# A minibinder against an ECF sigma factor, substitution by substitution

The starting design was a 70-residue minibinder that laid two helices against a mostly helical surface of its target, a bacterial RNA polymerase sigma-70 factor of the ECF subfamily. All structures and effects of sequence changes described here were computed, not measured.

Target: MSPEEIIDHALERYERPLISYAKGITGDLESARDAVQETFLRLSRQDVRALEKRLAPWLFFVCRNCALDHQRKVLRFPDGALSEEQPSDSPSPAAEVSANEDGVLLKKLVSQLPPQQRELIQLKFDAGLSYKEMSEATRMSISNVGVQLHTAIQTLRKLWNRENTEAVS

Starting design: SREDVLLDLKMNRMALSALEDFLASKKRQAAAAKRKGDKAQEKKTRYFIRFIEAMIRQFKRQIRELEGML

Predicted structure:
Amino acid sequence: MSPEEIIDHALERYERPLISYAKGITGDLESARDAVQETFLRLSRQDVRALEKRLAPWLFFVCRNCALDHQRKVLRFPDGALSEEQPSDSPSPAAEVSANEDGVLLKKLVSQLPPQQRELIQLKFDAGLSYKEMSEATRMSISNVGVQLHTAIQTLRKLWNRENTEAVS
Amino acid sequence: SREDVLLDLKMNRMALSALEDFLASKKRQAAAAKRKGDKAQEKKTRYFIRFIEAMIRQFKRQIRELEGML
């Protein structure tokens, strides 16, 4: 494939998961889109053919750094210290769970995960990365990725059970 | 490398097994809610079952791909 075709494929496959991933870090959709735009700008400056077999972990690693850099700038210039921004968001693949009350509960439970565990859930299920690719994207060991992802699943189980055991009397 | 593929496969299989146990538990909860006539609880549990099943499909797809690399 030509470099242009590789970039077009990356946009088609990863742009949406990247925005969702970045939004989990920045907290708002506009900043997330800016981080993803910067990510693809940096990709255009790479030897894209050399990256082709490592494209996904490279994209998510760079995107995470761009999102974190944006977050650091916001913290230094706290314009939004008073704001509550409710992002109109959730393009998640779990979006097949409609916008009824049960769908809201599932999104709430995922959002209650520790940030690292939430990120791994997104990489695995939204972006479809392998354990090795997640390890490369996060700079965590493969073992630690496995432990944290397993823990995230058990945490979802516990949170769900807690929400559904209120009928004790 | 082959060692990388085998490790990825092991990790995916462990996660799949945990999810299948989780699915079985939730299916029992849905059946119990149905027997009690608790339609709200049955519906909530069914939505969560769909989420678990989507995760299982993802792990099964990745396991199939990894097995093809060996």

Below, residues numbered up to 70 belong to the binder, and those with higher numbers belong to the target.

Binder helix 1 ran from the target's K132 and I142, past Y131, to I153, R157 and W160. Helix 2 ran back, placing F48 against L106 and W160, F51 against A94 and L106, and M55, Q58 and F59 around F125. Each candidate was built on and compared with the reference, the best design so far, which at first was the starting design.

## The L106 patch and the K124–Y131 region

The first candidate, F51M, replaced a helix 2 ring that rested on A94 and L106. Its predicted interface was likely worse than that of the reference. No reliable pose emerged, so the contacts could not explain the loss.

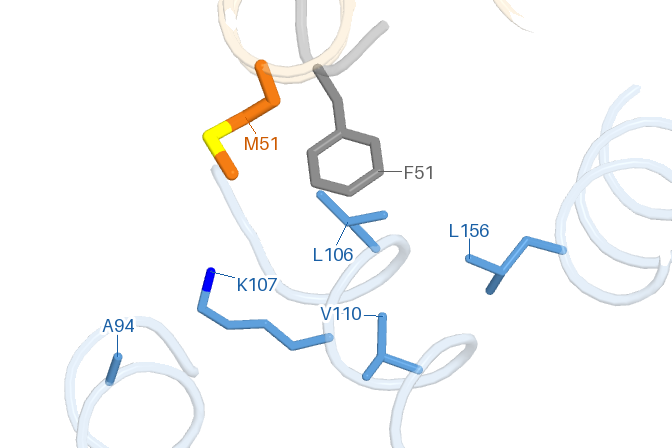
F51M is shown near A94, L106 and V110, with the old side chain gray, the new one orange and target residues blue. Throughout, dashed lines are the polar contacts of just the one model drawn; some don't hold up in repeat predictions, and the text doesn't count them.

N12M+A54N changed an asparagine that hydrogen-bonded to K124 and lay against Y131, along with an alanine that grazed E96. Judged against the reference, the modelled hold on the target was looser. The binder's placement was again uncertain, and neither substitution could be singled out.

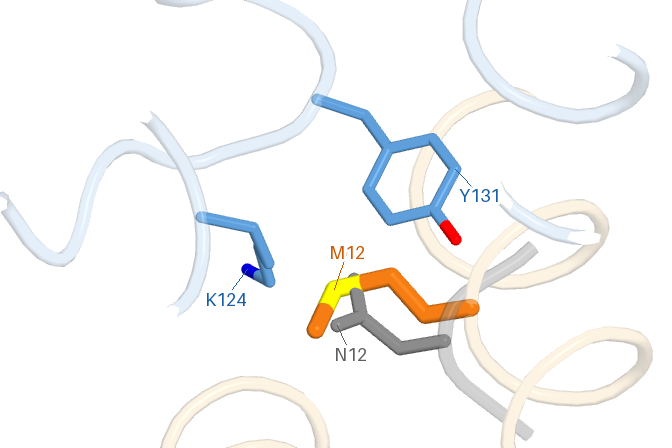
N12M is shown with target residues K124 and Y131.

## Around W160 and F125

K26L replaced a helix 1 lysine that leaned on W160 and hydrogen-bonded to N161. This candidate was expected to bind far more tightly, and it became the reference. L26 kept the W160 contact, F22 now reached that ring too, and hydrogen bonds formed from Q29 to N161 and from K44 to N164, although a few contacts, including the N12–K124 bond, disappeared. Leucine probably suited the broad tryptophan face because it could cover it without bringing along a charge that needed water.

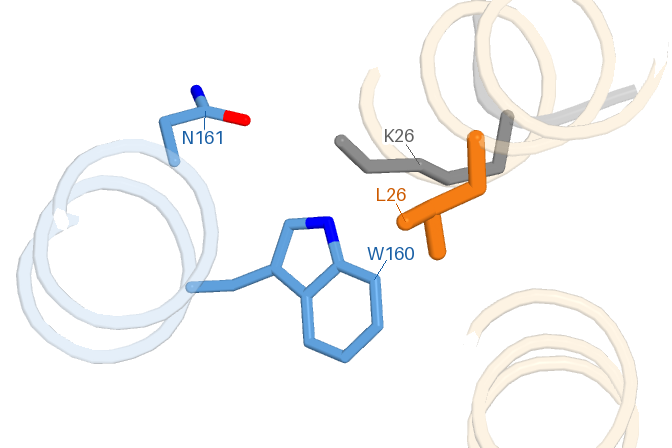
K26L is shown with target residues W160 and N161.

F22S+Q58I altered a ring lying against L156, R157 and W160, and a glutamine bonded to the K124 backbone. The prediction was a large loss in affinity relative to the reference. S22 scarcely reached R157, I58 rested on F125, and the hydrogen bonds from Q29 to W160 and N161 and from K44 to N164 were gone. Lost packing and lost polar contacts may both have contributed.

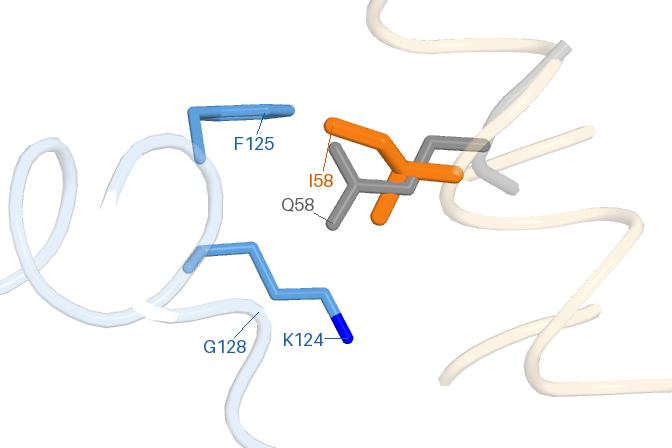
Q58I is shown with target residues K124, F125 and G128.

In N12L+Q29L, the outgoing asparagine touched Y131, and the outgoing glutamine hydrogen-bonded to W160 and N161. The pair was expected to weaken the complex greatly. L12 only brushed Y131, while L29 lay against W160. A leucine side chain cannot supply glutamine's hydrogen bonds, a plausible cost, though the effect of Q29L was not isolated.

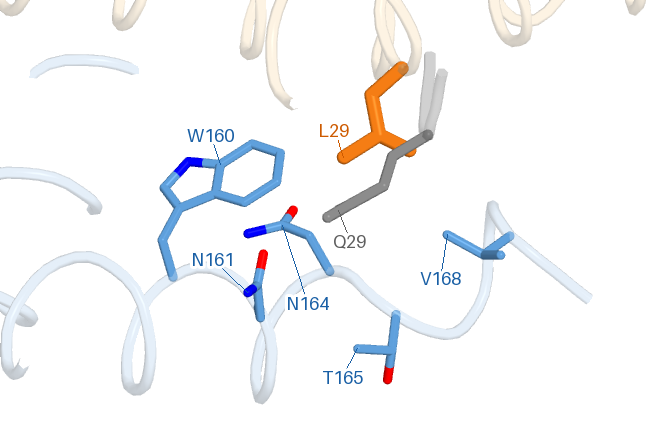
Q29L is shown with target residues W160, N161 and T165.

N12V+R50K changed the same neighbor of Y131 and an arginine with no consistent target partner. It was predicted to be roughly neutral for binding, so the reference stayed. V12 still rested on Y131 and K50 remained unengaged, which suggested that little had been disturbed.

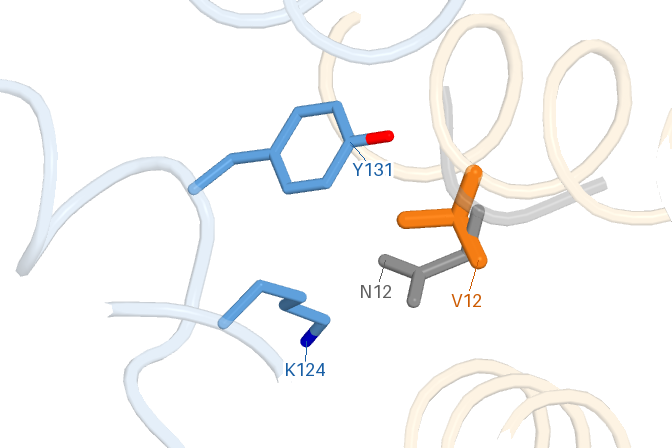
N12V is shown with target residues K124 and Y131.

F22E+F59L removed two rings, one against L156, R157 and W160, the other against K124, F125 and Y131. The computed interface was likely about equal to that of the reference, and the pair was not kept. E22 formed a salt bridge with R157, L59 retained F125, and D4 gained a salt bridge with K132. The charge pairs may have offset lost packing, or one substitution may have masked the other.

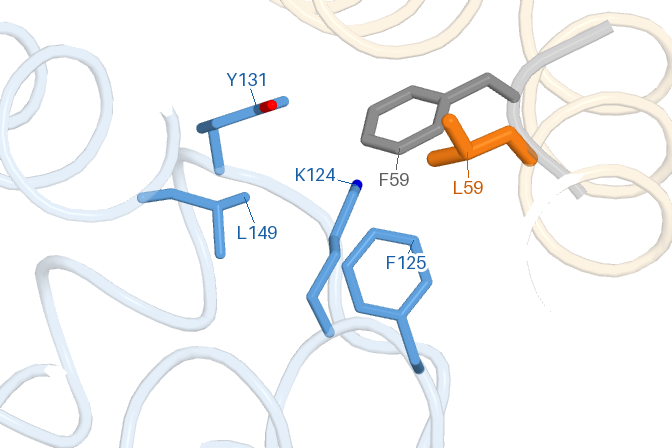
F59L is shown with target residues K124, F125 and Y131.

## The L156–R157–W160 surface

F22W+F51T changed the phenylalanine on L156, R157 and W160 together with the one on L106. The modelled hold on the target was firmer, and both substitutions joined K26L in the reference. W22 and T51 kept their predecessors' partners. The larger indole may have covered its site more fully, though the comparison did not separate it from the threonine. Position 51 evidently did not need a ring in this setting.

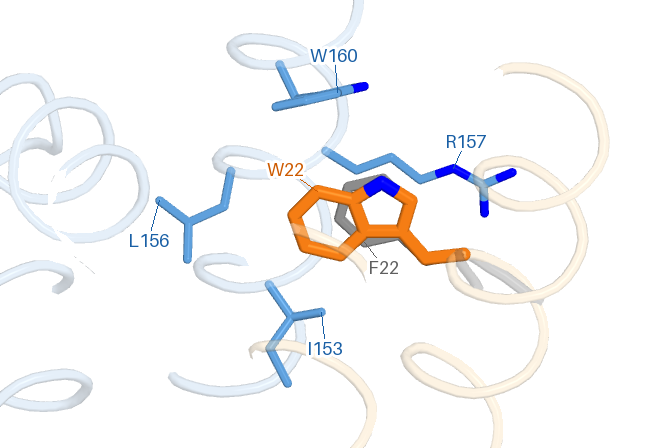
F22W is shown with target residues I153, L156, R157 and W160.

W22E then exchanged that tryptophan, which spanned L156, R157 and W160, on its own. One would expect this candidate to bind far more weakly than the reference. E22 made a salt bridge with R157 but left L156 and W160, and the K44–N164 bond was lost. Here a charge pair apparently could not replace the indole's packing. The earlier, neutral result with glutamate had been judged against phenylalanine, with different residues at 51 and 59.

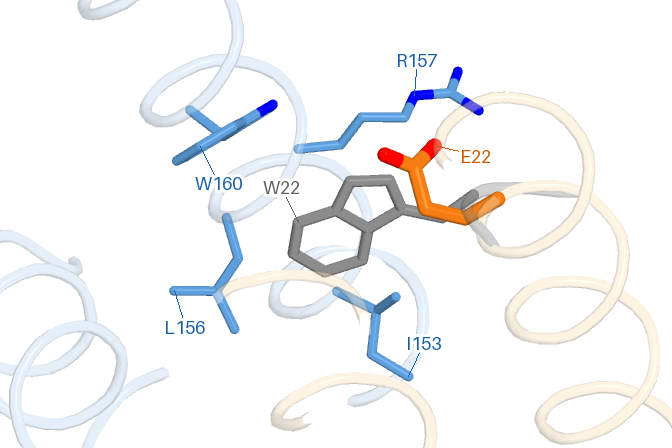
W22E is shown with target residues I153, L156, R157 and W160.

W22Q put an uncharged amide at the same site. The binder was predicted to lose affinity relative to the reference. Q22 touched only R157. The penalty was milder than with glutamate, but both results pointed to the value of tryptophan's reach across L156 and W160.

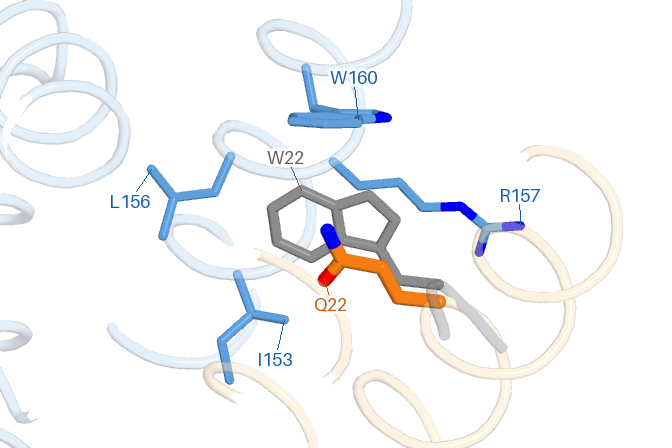
W22Q is shown with target residues I153, L156, R157 and W160.

## Helix 2 and the edges of the interface

Y47M+F59T replaced a tyrosine that skimmed E101 and the ring against K124, F125 and Y131. The pair was expected to strengthen the complex, and both substitutions were carried forward. M47 settled against E101, while T59 made only glancing contact with K124 and F125. On helix 1, D8 gained hydrogen bonds to the backbone of Y131 and K132, and the M11 backbone bonded to Y131. Less bulk at 59 may have let helix 1 seat better, although M47 could also have contributed.

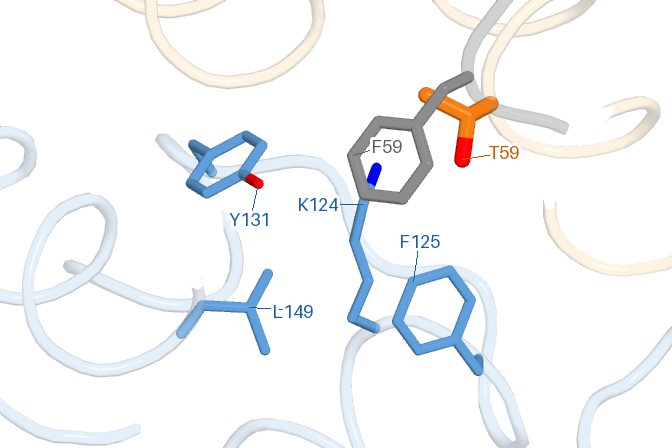
F59T is shown with target residues K124, F125 and Y131.

L7D+M47E put acids in place of the side chains touching I142 and E101, respectively. It was predicted to be about neutral for binding and was not kept. Neither acid held a lasting contact, while D4 gained a salt bridge with K132. The two lost contacts were perhaps minor, or the new bridge compensated.

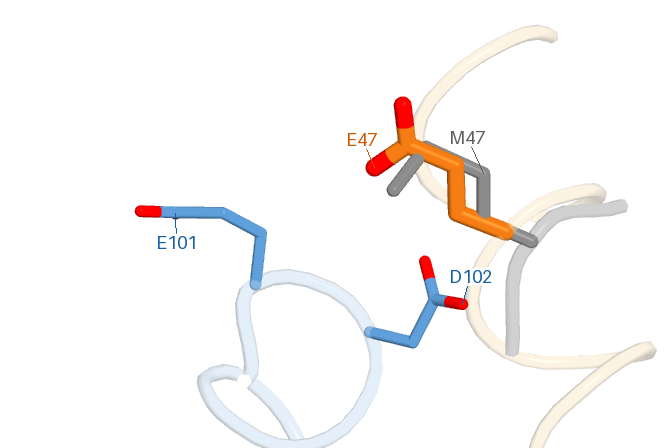
M47E is shown with target residues E101 and D102.

A15K+F48L changed an alanine lightly touching Y131 and I153, and a ring nestled among L105, L106, L109 and W160. The predicted interface was likely worse than that of the reference. K15 reached F125 and I153 but brought its positive charge near K124, and L48 kept only W160. The recently gained D8 and M11 hydrogen bonds also vanished. Charge repulsion, thinner hydrophobic packing or both could have been responsible.

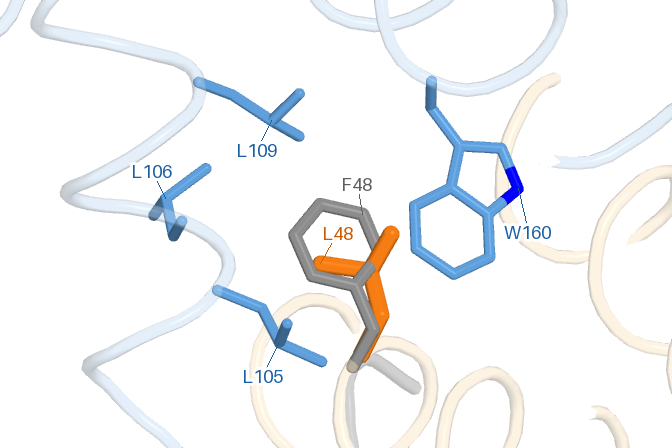
F48L is shown with target residues L105, L106, L109 and W160.

Q41L replaced a glutamine that lay against N164 and hydrogen-bonded to it. The modelled hold was neither noticeably firmer nor looser, leaving the reference in place. L41 hardly touched N164, so the bond probably added little, as is common when water can substitute for a polar partner.

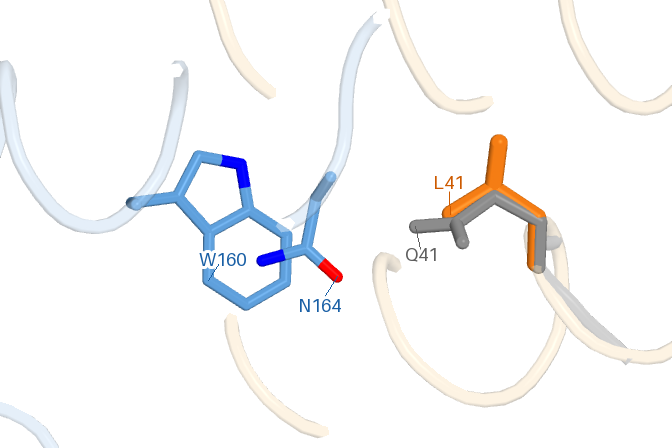
Q41L is shown with target residues W160 and N164.

## Helix 1 between Y131 and R157

N12F+D21Y changed an asparagine that rested on Y131 and, in this reference, again bonded to K124, plus an aspartate salt-bridged to R157. The candidate was expected to bind more weakly. F12 lay against K124, S130 and Y131, and Y21 against R157. Ring packing apparently did not repay the loss of polar partners for two positive target residues, though each substitution's share was unknown.

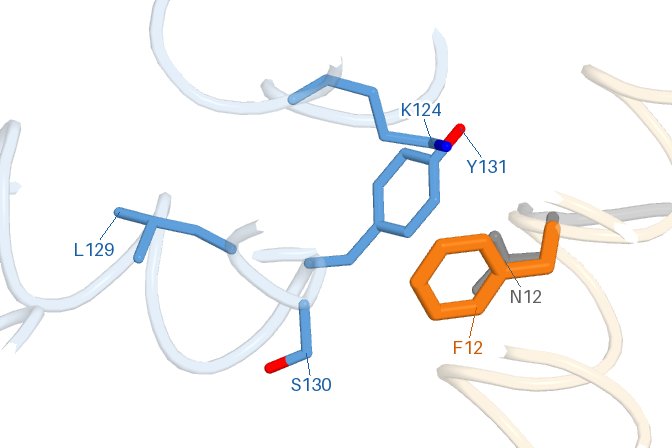
N12F is shown with target residues K124, S130 and Y131.

N12Y+W22Y placed tyrosines at that K124 and Y131 site and at the site on L156, R157 and W160. A large loss in affinity was predicted. Both tyrosines kept the same neighbors, but position 12 no longer bonded to K124, and D8 lost its bonds to the Y131 and K132 backbone. A bulky residue at 12 may have unsettled this region, and the smaller ring at 22 may have added to the cost.

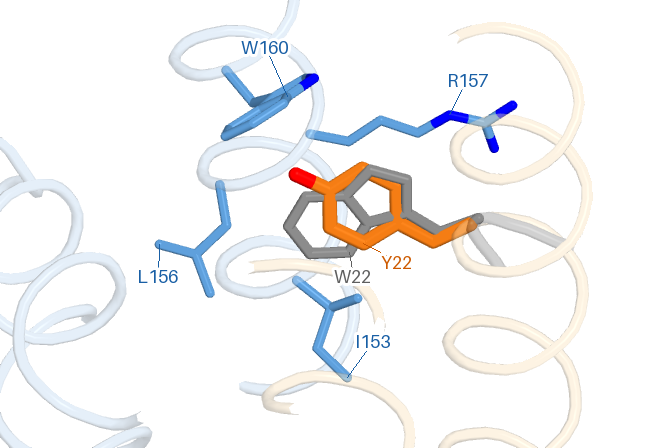
W22Y is shown with target residues I153, L156, R157 and W160.

## The ends of the interface and the middle of helix 2

L7F+Q41N enlarged the leucine on I142 and shortened the glutamine bonded to N164. It was expected to leave the complex essentially unchanged and was not kept. F7 stayed on I142, while N41 just grazed N164 and V168. Both positions again appeared tolerant.

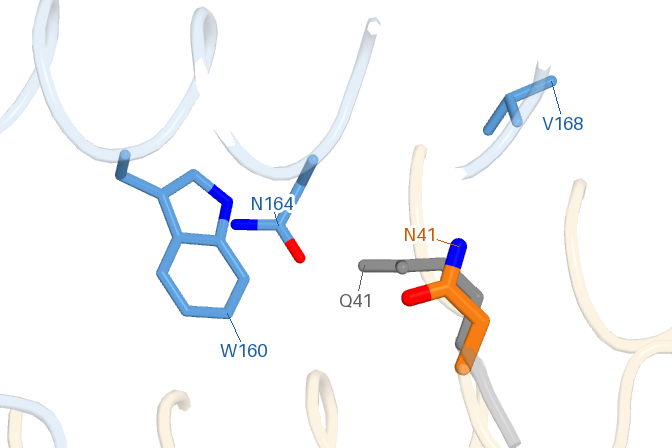
Q41N is shown with target residues W160, N164 and V168.

Q58D replaced a glutamine that bonded to the K124 backbone and leaned on F125. It was predicted to be roughly neutral, and the reference stood. D58 had no persistent partner, while the D4–K132 salt bridge appeared again. The glutamine's contacts seemed dispensable or readily offset.

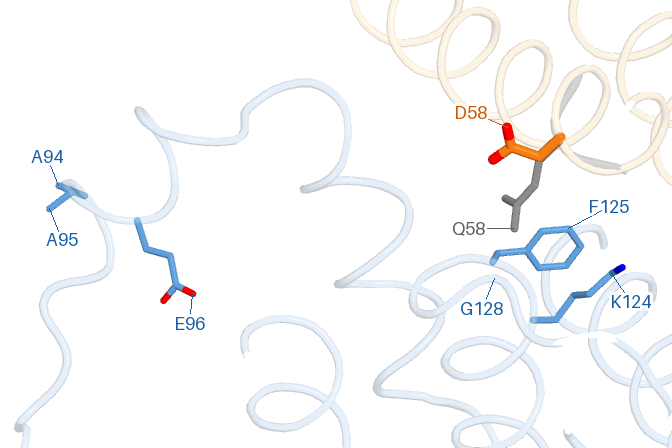
Q58D is shown with target residues E96, K124, F125 and G128.

F48M exchanged the ring among L105, L106, L109 and W160 for a flexible hydrophobic chain. The computed interface was likely on a par with that of the reference, which was retained. M48 kept all those partners except L109. Nearby, M47 gained contact with L105, R50 with D102 and M55 with L106, while the D21–R157 salt bridge was lost. Methionine's length probably let it span a patch that leucine had not.

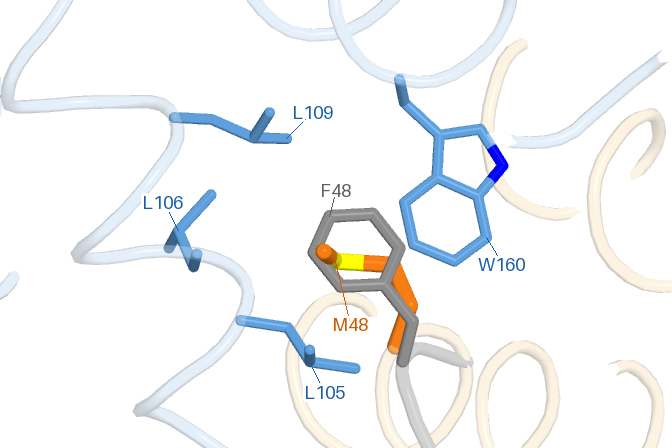
F48M is shown with target residues L105, L106, L109 and W160.

## The whole interface

The best design carried K26L+F22W+F51T+Y47M+F59T. It had a confidently modelled interface and was predicted to bind far better than the starting design.

Final design: SREDVLLDLKMNRMALSALEDWLASLKRQAAAAKRKGDKAQEKKTRMFIRTIEAMIRQTKRQIRELEGML

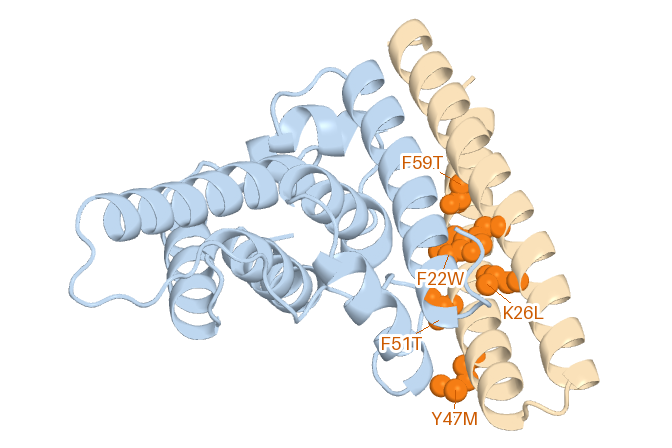
The final complex is shown with the target pale blue, the binder pale orange and the side chains that differ from the start as orange spheres.

For this target, the predictions favor hydrophobic cover around W160. The clearest evidence supports leucine at binder position 26 and tryptophan at 22, where it also spans L156 and R157. At 48, they favor phenylalanine or methionine, which reach from W160 to L105 and L106. Larger was not always better, since threonines at 51 and 59 each belonged to an improved pair.

Around that core, the predictions favor keeping polar partners: Q29 for W160 and N161, D8 for the backbone of Y131 and K132, and a compact residue at 12, where asparagine could bond to K124 and valine was also tolerated. These preferences are less certain because they rest on paired substitutions. Positions 7, 41 and 47 allowed varied chemistry, and 58 accepted aspartate. The predictions argue against trading W22 for glutamate or glutamine and, more tentatively, against bulky residues at 12, leucine at 29 or 48, and a positive charge at 15 beside the target's K124.